The target is a peptidase S24/S26A/S26B/S26C domain-containing protein from Yersinia.

Its sequence: MNNLPTTTFRNTNNPDLVSGKAYNLNLFTPFEKNKFIAAMPDDTMTGEIECRDKVIIDTTPIRYFEDGIFAFFLDGIFMIKRLQFIRNNVWILPSNKFYESYEIASNDLIELMIIGRVIYSQEIRSH

Our starting nanobody, numbered sequentially along the chain: QVQLVESGGGLVQAGGSLRLSCAASGSTDGIVIMGWYRQAPGKQRELVAAINVGGETDYGDFVKGRFTISRGNAKNTVYLQMNSLSVEDTAVYYCAAISLEEDGIFSYYWGQGTQVTVSS

Backbone model:
Amino acid sequence: MNNLPTTTFRNTNNPDLVSGKAYNLNLFTPFEKNKFIAAMPDDTMTGEIECRDKVIIDTTPIRYFEDGIFAFFLDGIFMIKRLQFIRNNVWILPSNKFYESYEIASNDLIELMIIGRVIYSQEIRSH
Amino acid sequence: QVQLVESGGGLVQAGGSLRLSCAASGSTDGIVIMGWYRQAPGKQRELVAAINVGGETDYGDFVKGRFTISRGNAKNTVYLQMNSLSVEDTAVYYCAAISLEEDGIFSYYWGQGTQVTVSS
Repeated sequence: MNNLPTTTFRNTNNPDLVSGKAYNLNLFTPFEKNKFIAAMPDDTMTGEIECRDKVIIDTTPIRYFEDGIFAFFLDGIFMIKRLQFIRNNVWILPSNKFYESYEIASNDLIELMIIGRVIYSQEIRSH
Repeated sequence: QVQLVESGGGLVQAGGSLRLSCAASGSTDGIVIMGWYRQAPGKQRELVAAINVGGETDYGDFVKGRFTISRGNAKNTVYLQMNSLSVEDTAVYYCAAISLEEDGIFSYYWGQGTQVTVSS
């Protein structure tokens, strides 16, 4: 069993709020308390998740890391990207080809704080 | 803005128990995860325990069942019950919270930390 990252919190000094709301998806089941609607913060996942799309984050603690799209902090910056778990390392995989994929070595994983898995995304289009 | 205030740290004999508390105040409606980290001198900060809104918990491997995180009746307070303490548990313990802000972006917050010292 790999020693995948245990999340680490970092002081940011930056509690800025622009817009948006925390949502709880209790409408359908009592177990939806751990799922939240967030906004895609950037264009790094263009092609899969567009900037400002709504995503549903499942904050259920992750016991076994499988490749997928996650919400996380890296060096205090909120991100939504595909993660690939290889041995004790994590690869960050943007879908937007303008951005490079990169690896976080095991000794740097303390800077990676996983919030949860992205389980759905909903395209939002301007008209 | 979320403020976190820890309490309950102090000096305790090896084998003893200690209970830490953390109260969140301010704009707390968006908090989705609260937890505890620790940092000993010369070591990296590490997760001790975390609990989400649904009450599901996660622990650092070193805990090995000795510590328990729980939520208070008020949802903005968490506790860390620490049993069977050893000298290796000596560290500053930090409360932490992850909040989903109104813009749909997550932020995180730290308390100032509380010292736990375990004497032999």

Every structure and effect we discuss is a prediction, with no binding measurement behind it.

## Mutant 1: E56R

We begin with E56R, which is predicted to be very harmful relative to the starting design, our first incumbent. In the binder's CDR2, Glu56 hydrogen-bonds to target Asn34 and Thr60 and rests against Thr60 and Pro61. With arginine, no reliable binding geometry emerges. A longer, positive side chain may lose those bonds and repel the target's nearby Arg63.

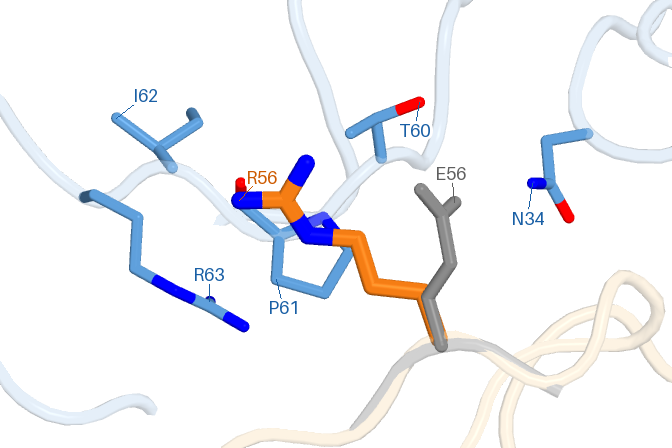
E56R overlaid on the incumbent's pose, with the old side chain gray, the new one orange, and target residues, including Asn34, Thr60 and Arg63, blue. In every panel, a dashed line is a polar contact in that particular model; the description keeps to bonds found in a majority of the models.

## Mutant 2: L100I/Y108W

In CDR3, L100I/Y108W is computed to be strongly unfavorable. Binder Leu100 lies against target Phe36 and Ala38, and binder Tyr108 against Phe73 and Met113. Both replacements are hydrophobic, yet the mutant cannot be placed with confidence. Earlier branching or a bigger ring could spoil the fit, but we cannot tell which.

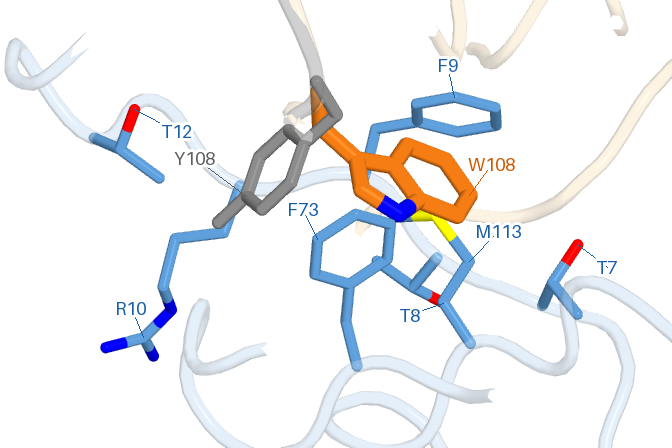
Y108W on the incumbent's pose, with target residues including Phe9, Phe73 and Met113.

## Mutant 3: I98L

I98L swaps one isomer for another and is predicted to be severely deleterious. Ile98, in CDR3, nestles against target Phe73, Met113 and Ile115, whereas leucine leaves the docking uncertain. Only the branch point has moved, so this hydrophobic patch seems sensitive to shape.

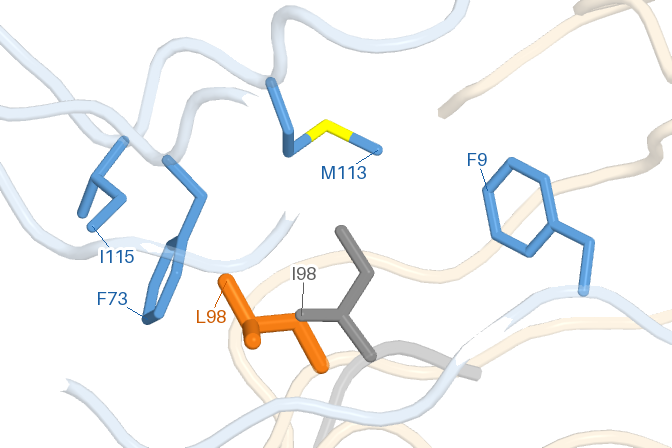
I98L beside target Phe9, Phe73, Met113 and Ile115.

## Mutant 4: V53T/G54A

Back in CDR2, V53T/G54A is predicted to be beneficial and becomes the incumbent. Binder Val53 touches target Lys33 and Phe36; threonine keeps the Phe36 contact and adds a hydroxyl, hydrogen-bonding to the Lys33 backbone. Next door, Gly54's backbone hydrogen bond to target Asn34 gives way to alanine packing against Lys33 and Asn34.

The whole pose also shifts. Binder Ile33 now reaches target Thr59, and binder Asn52 trades its hydrogen bond with Asn34 for one with Thr59. Either mutation, or both, could account for the gain.

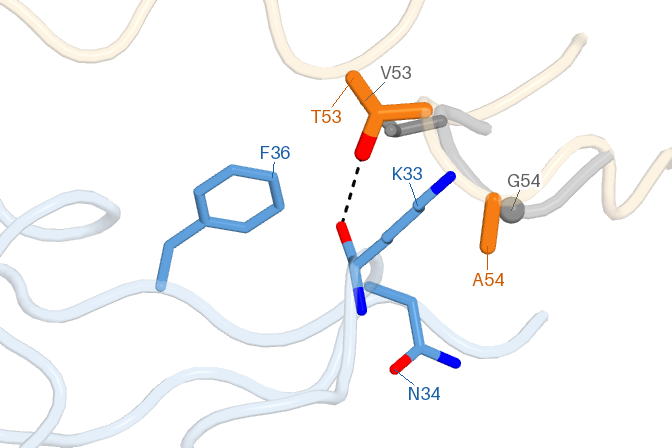
V53T/G54A with target Lys33, Asn34 and Phe36.

## Mutant 5: E101T

Against this new incumbent, E101T is computed to be highly unfavorable. Glu101, in CDR3, has no lasting contact with the target, yet replacing it leaves no trustworthy model of the complex. The contacts do not explain this result.

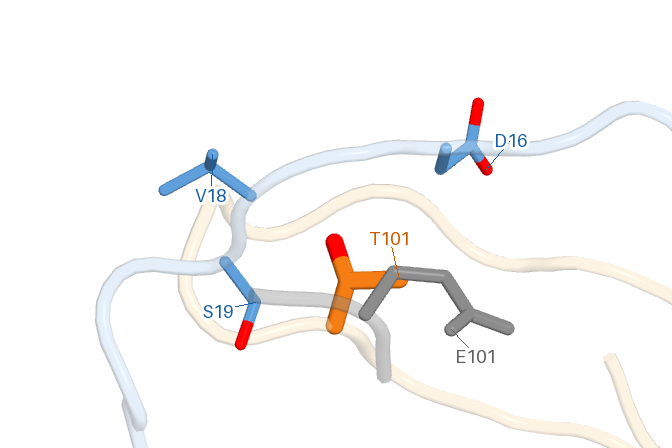
E101T superimposed on the incumbent's pose, with target Asp16, Val18 and Ser19.

## Mutant 6: D103Y/Y108E

A very harmful effect is predicted for D103Y/Y108E. Binder Asp103 only grazes target Ala39, while Tyr108 now covers target Phe73, Gly76 and Met113. The mutant has no dependable placement. Putting a charge on that nonpolar surface is a plausible cause, though the new ring at 103 may contribute.

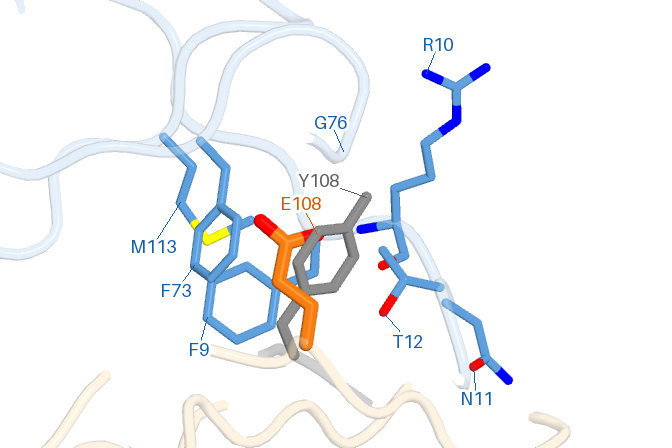
Y108E on the incumbent's pose, with target residues including Phe73, Gly76 and Met113.

## Mutant 7: T53M/I105L

T53M/I105L is computed to be favorable, so we carry both mutations forward. Binder position 53 gives up its hydrogen bond to the target's Lys33 backbone, and the flexible methionine lies along Lys33 and Phe36. In CDR3, Leu105 keeps isoleucine's contacts with target Pro41 and Phe78 and adds Ala39. Better nonpolar packing may outweigh the lost bond, although neither mutation is tested alone.

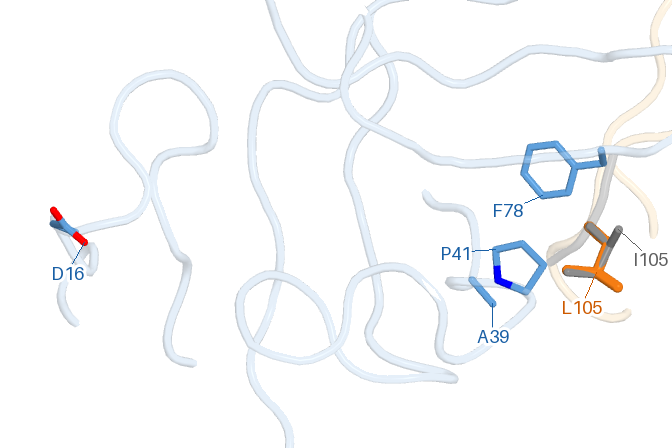
I105L with target Asp16, Ala39, Pro41 and Phe78.

## Mutant 8: Y108R

Y108R is predicted to be strongly deleterious. The binder loses the ring that sits on target Phe73, Gly76 and Met113, and no convincing complex remains. This time position 108 changes alone, which strengthens the suspicion that the patch resists charge.

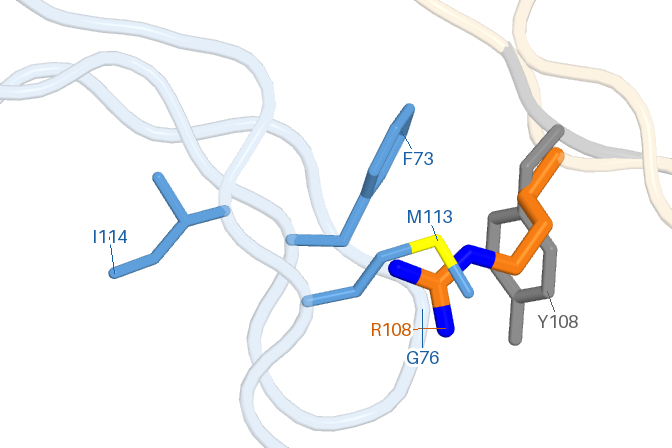
Y108R overlaid on the incumbent's pose, with target Phe73, Gly76, Met113 and Ile114.

## Mutant 9: M53E

For M53E, the computed effect is sharply unfavorable. Binder Met53 leans on target Lys33 and Phe36, and you might expect glutamate to pair with the lysine. Instead, the binding mode becomes uncertain. Perhaps stripping water from a carboxylate beside Phe36 costs more than such a pairing could repay.

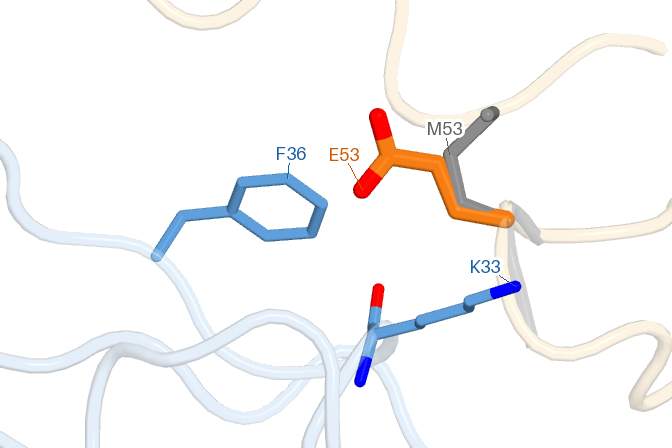
M53E on the incumbent's pose, beside target Lys33 and Phe36.

## Mutant 10: G104R

Next comes G104R, predicted to be extremely harmful. Gly104, in CDR3, makes a backbone-to-backbone hydrogen bond with Ala39 on a target strand. The arginine mutant finds no reliable seat. Glycine probably permits a close approach, or a loop conformation, that a large side chain prevents.

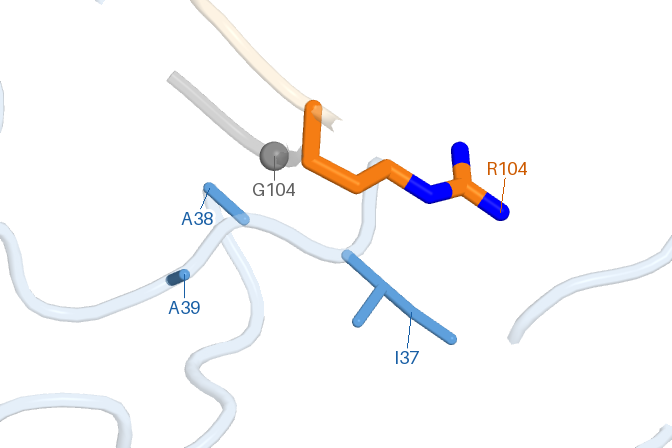
G104R superimposed on the incumbent's pose, with target Ile37, Ala38 and Ala39.

## Mutant 11: E56Q

E56Q is computed to be markedly unfavorable. In the incumbent, Glu56 hydrogen-bonds to target Asn34 and contacts Thr60 and Pro61. Glutamine has nearly the same shape, but its complex is poorly defined. Taken with E56R, this suggests that the negatively charged carboxylate itself matters.

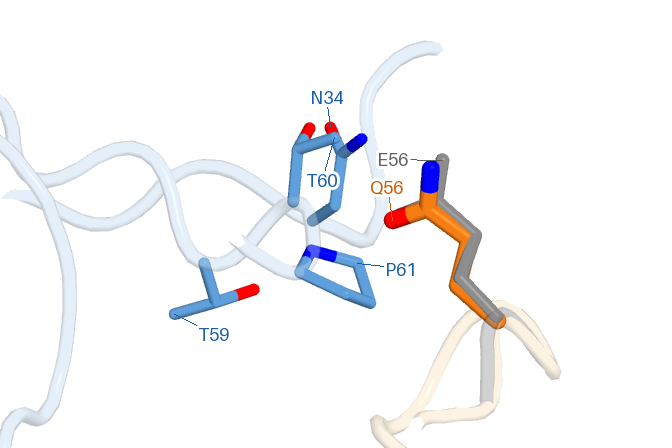
E56Q on the incumbent's pose, with target Asn34, Thr59, Thr60 and Pro61.

## Mutant 12: I33L/S107M

Together, I33L/S107M are predicted to be highly deleterious. Ile33, in the binder's CDR1, spans target Thr59 and Ile115, while Ser107 in CDR3 just brushes target Phe73. Without a credible docked structure, we cannot separate altered branching at 33 from added bulk at 107.

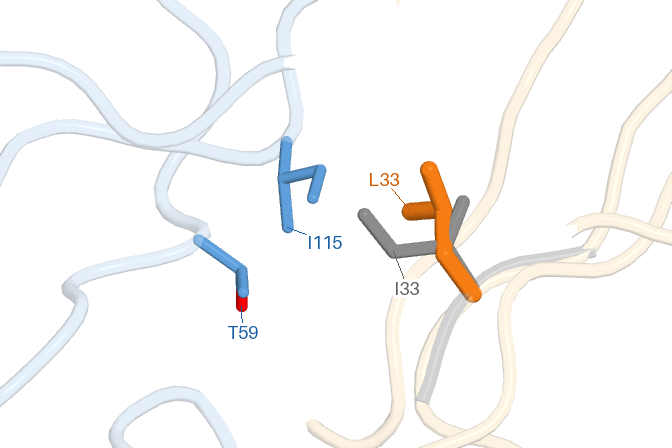
I33L overlaid on the incumbent's pose, with target Thr59 and Ile115.

## Mutant 13: V32L/Y108M

The prediction for V32L/Y108M is a severely harmful effect. Val32 in CDR1 meets target Phe36, and binder Tyr108 meets Phe73, Gly76 and Met113; the mutant's contacts are too uncertain to read. Leucine might crowd Phe36, or methionine might fill the tyrosine's place poorly.

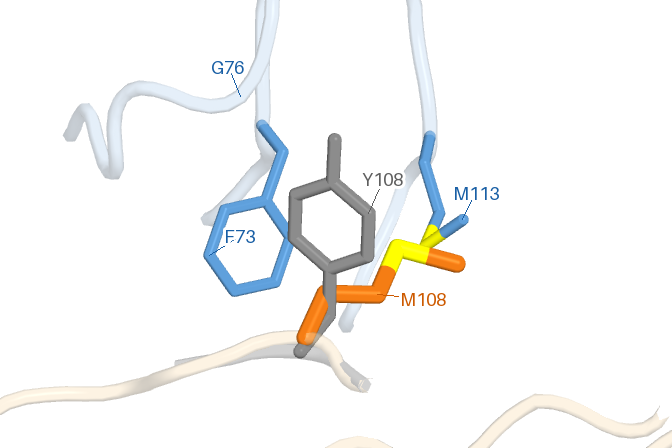
Y108M on the incumbent's pose, beside target Phe73, Gly76 and Met113.

## Mutant 14: D58W/L100F

D58W/L100F introduces two aromatic side chains and is computed to be very unfavorable. Asp58 in CDR2 rests on target Pro61, and binder Leu100 fits against Phe36 and Ala38. No clear pose survives, possibly because one or both sites lack room for a ring.

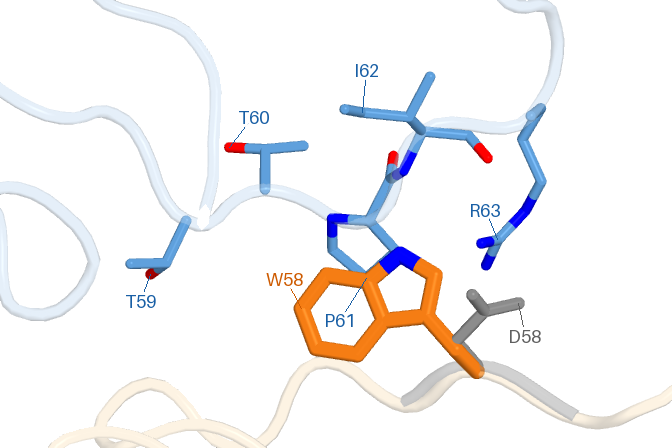
D58W superimposed on the incumbent's pose, with target Thr59 through Arg63.

## Mutant 15: S107W

A large deleterious effect is predicted for S107W. Binder Ser107 makes only glancing contact with target Phe73, and tryptophan leaves the nanobody's placement unresolved. A light contact need not mean spare room: both mutants that enlarge this residue fare badly, so a small side chain may suit the loop.

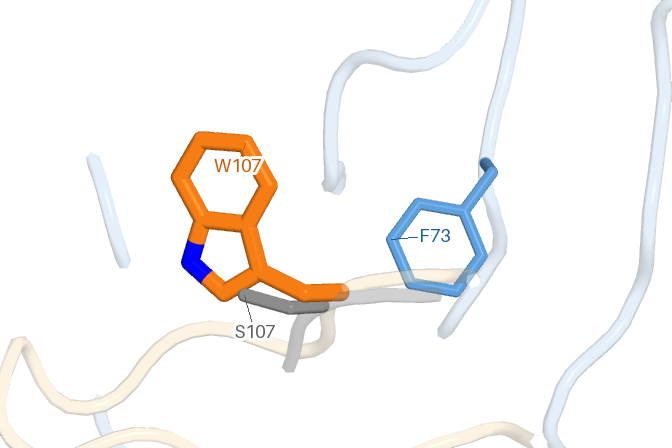
S107W on the incumbent's pose, beside target Phe73.

## Mutant 16: M53I/G104L

M53I/G104L is predicted to be strongly harmful. Binder Met53 contacts target Lys33 and Phe36, and binder Gly104 bonds to the Ala39 backbone, but the mutant yields no dependable arrangement. Given G104R, losing glycine is the natural suspect, though we cannot clear Ile53.

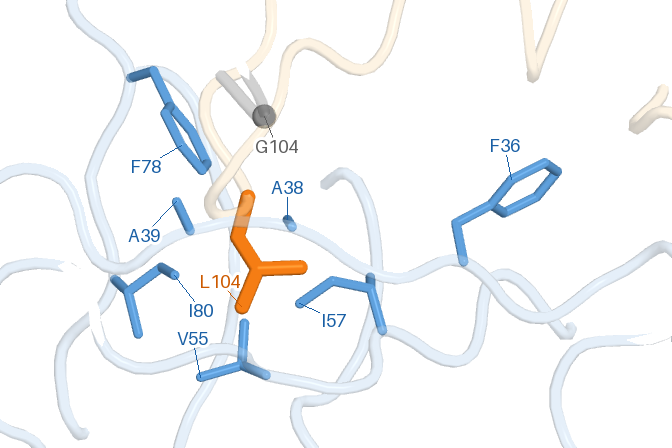
G104L overlaid on the incumbent's pose, with target residues including Ala38, Ala39, Ile57 and Phe78.

## Mutant 17: Y108L

Y108L is predicted to be helpful, and this mutant replaces the incumbent. Leucine keeps tyrosine's contacts with target Phe73 and Met113 but loses Gly76, while binder Ile98 lets go of Met113. Those losses do not explain a gain. A compact, branched hydrocarbon may simply fit better. Recall that arginine here is computed to be very unfavorable, as are tryptophan, glutamate and methionine, though those three each come with a second mutation.

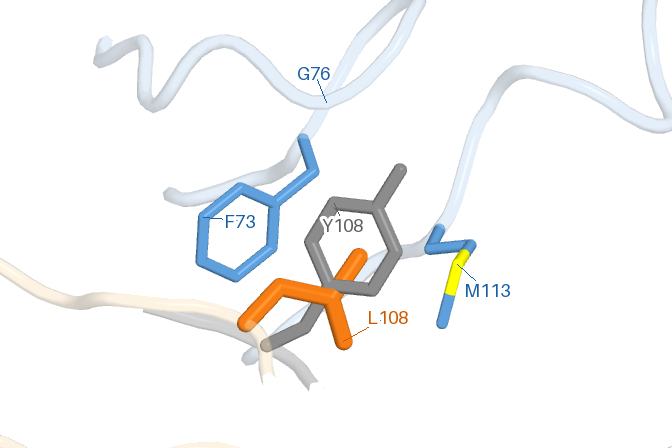
Y108L with target Phe73, Gly76 and Met113.

## What the predictions favor

The best design of the series carries V53M/G54A/I105L/Y108L. It is computed to be far more favorable than the start, with a confidently modelled interface.

Its sequence: QVQLVESGGGLVQAGGSLRLSCAASGSTDGIVIMGWYRQAPGKQRELVAAINMAGETDYGDFVKGRFTISRGNAKNTVYLQMNSLSVEDTAVYYCAAISLEEDGLFSLYWGQGTQVTVSS

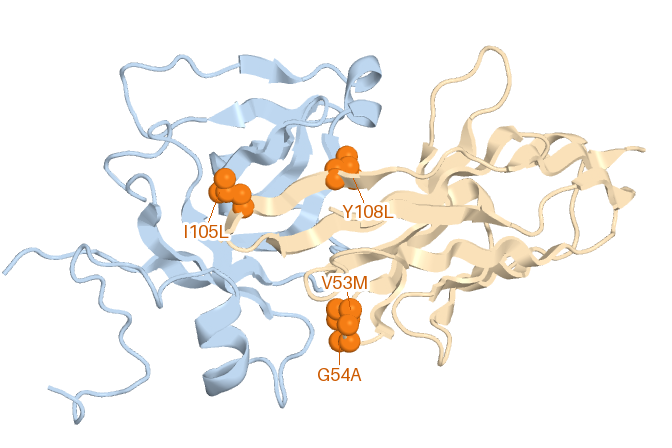
The final complex, with the target pale blue, the binder pale orange and side chains that differ from the start as orange spheres.

So what does this target want? The predictions favor a hydrophobic CDR3 of particular shape. Binder Ile98, Phe106 and Leu108 together cover target Phe73, Met113 and Ile115; Leu100 covers target Phe36 and Ala38; and Leu105 reaches target Ala39, Pro41 and Phe78. Phe106 is never varied, so its role rests on contacts alone. Glycine is favored at 104, where the backbone bonds to target Ala39.

In the other binder loops, the favored design sets nonpolar Val32 and Met53 on target Phe36, Ile33 on target Thr59 and Ile115, and a small Ala54 against target Lys33 and Asn34. CDR2 also supplies polar anchors: Asn52 bonds to target Thr59, Glu56 to target Asn34, and the Thr57 backbone and Asp58 carboxylate to target Arg63.

The predictions argue against glutamate at binder position 53, charge at 108, bulk at 104 or 107, and giving up Glu56 or Glu101. And as I98L shows, even a swap between isomers deserves caution on this surface.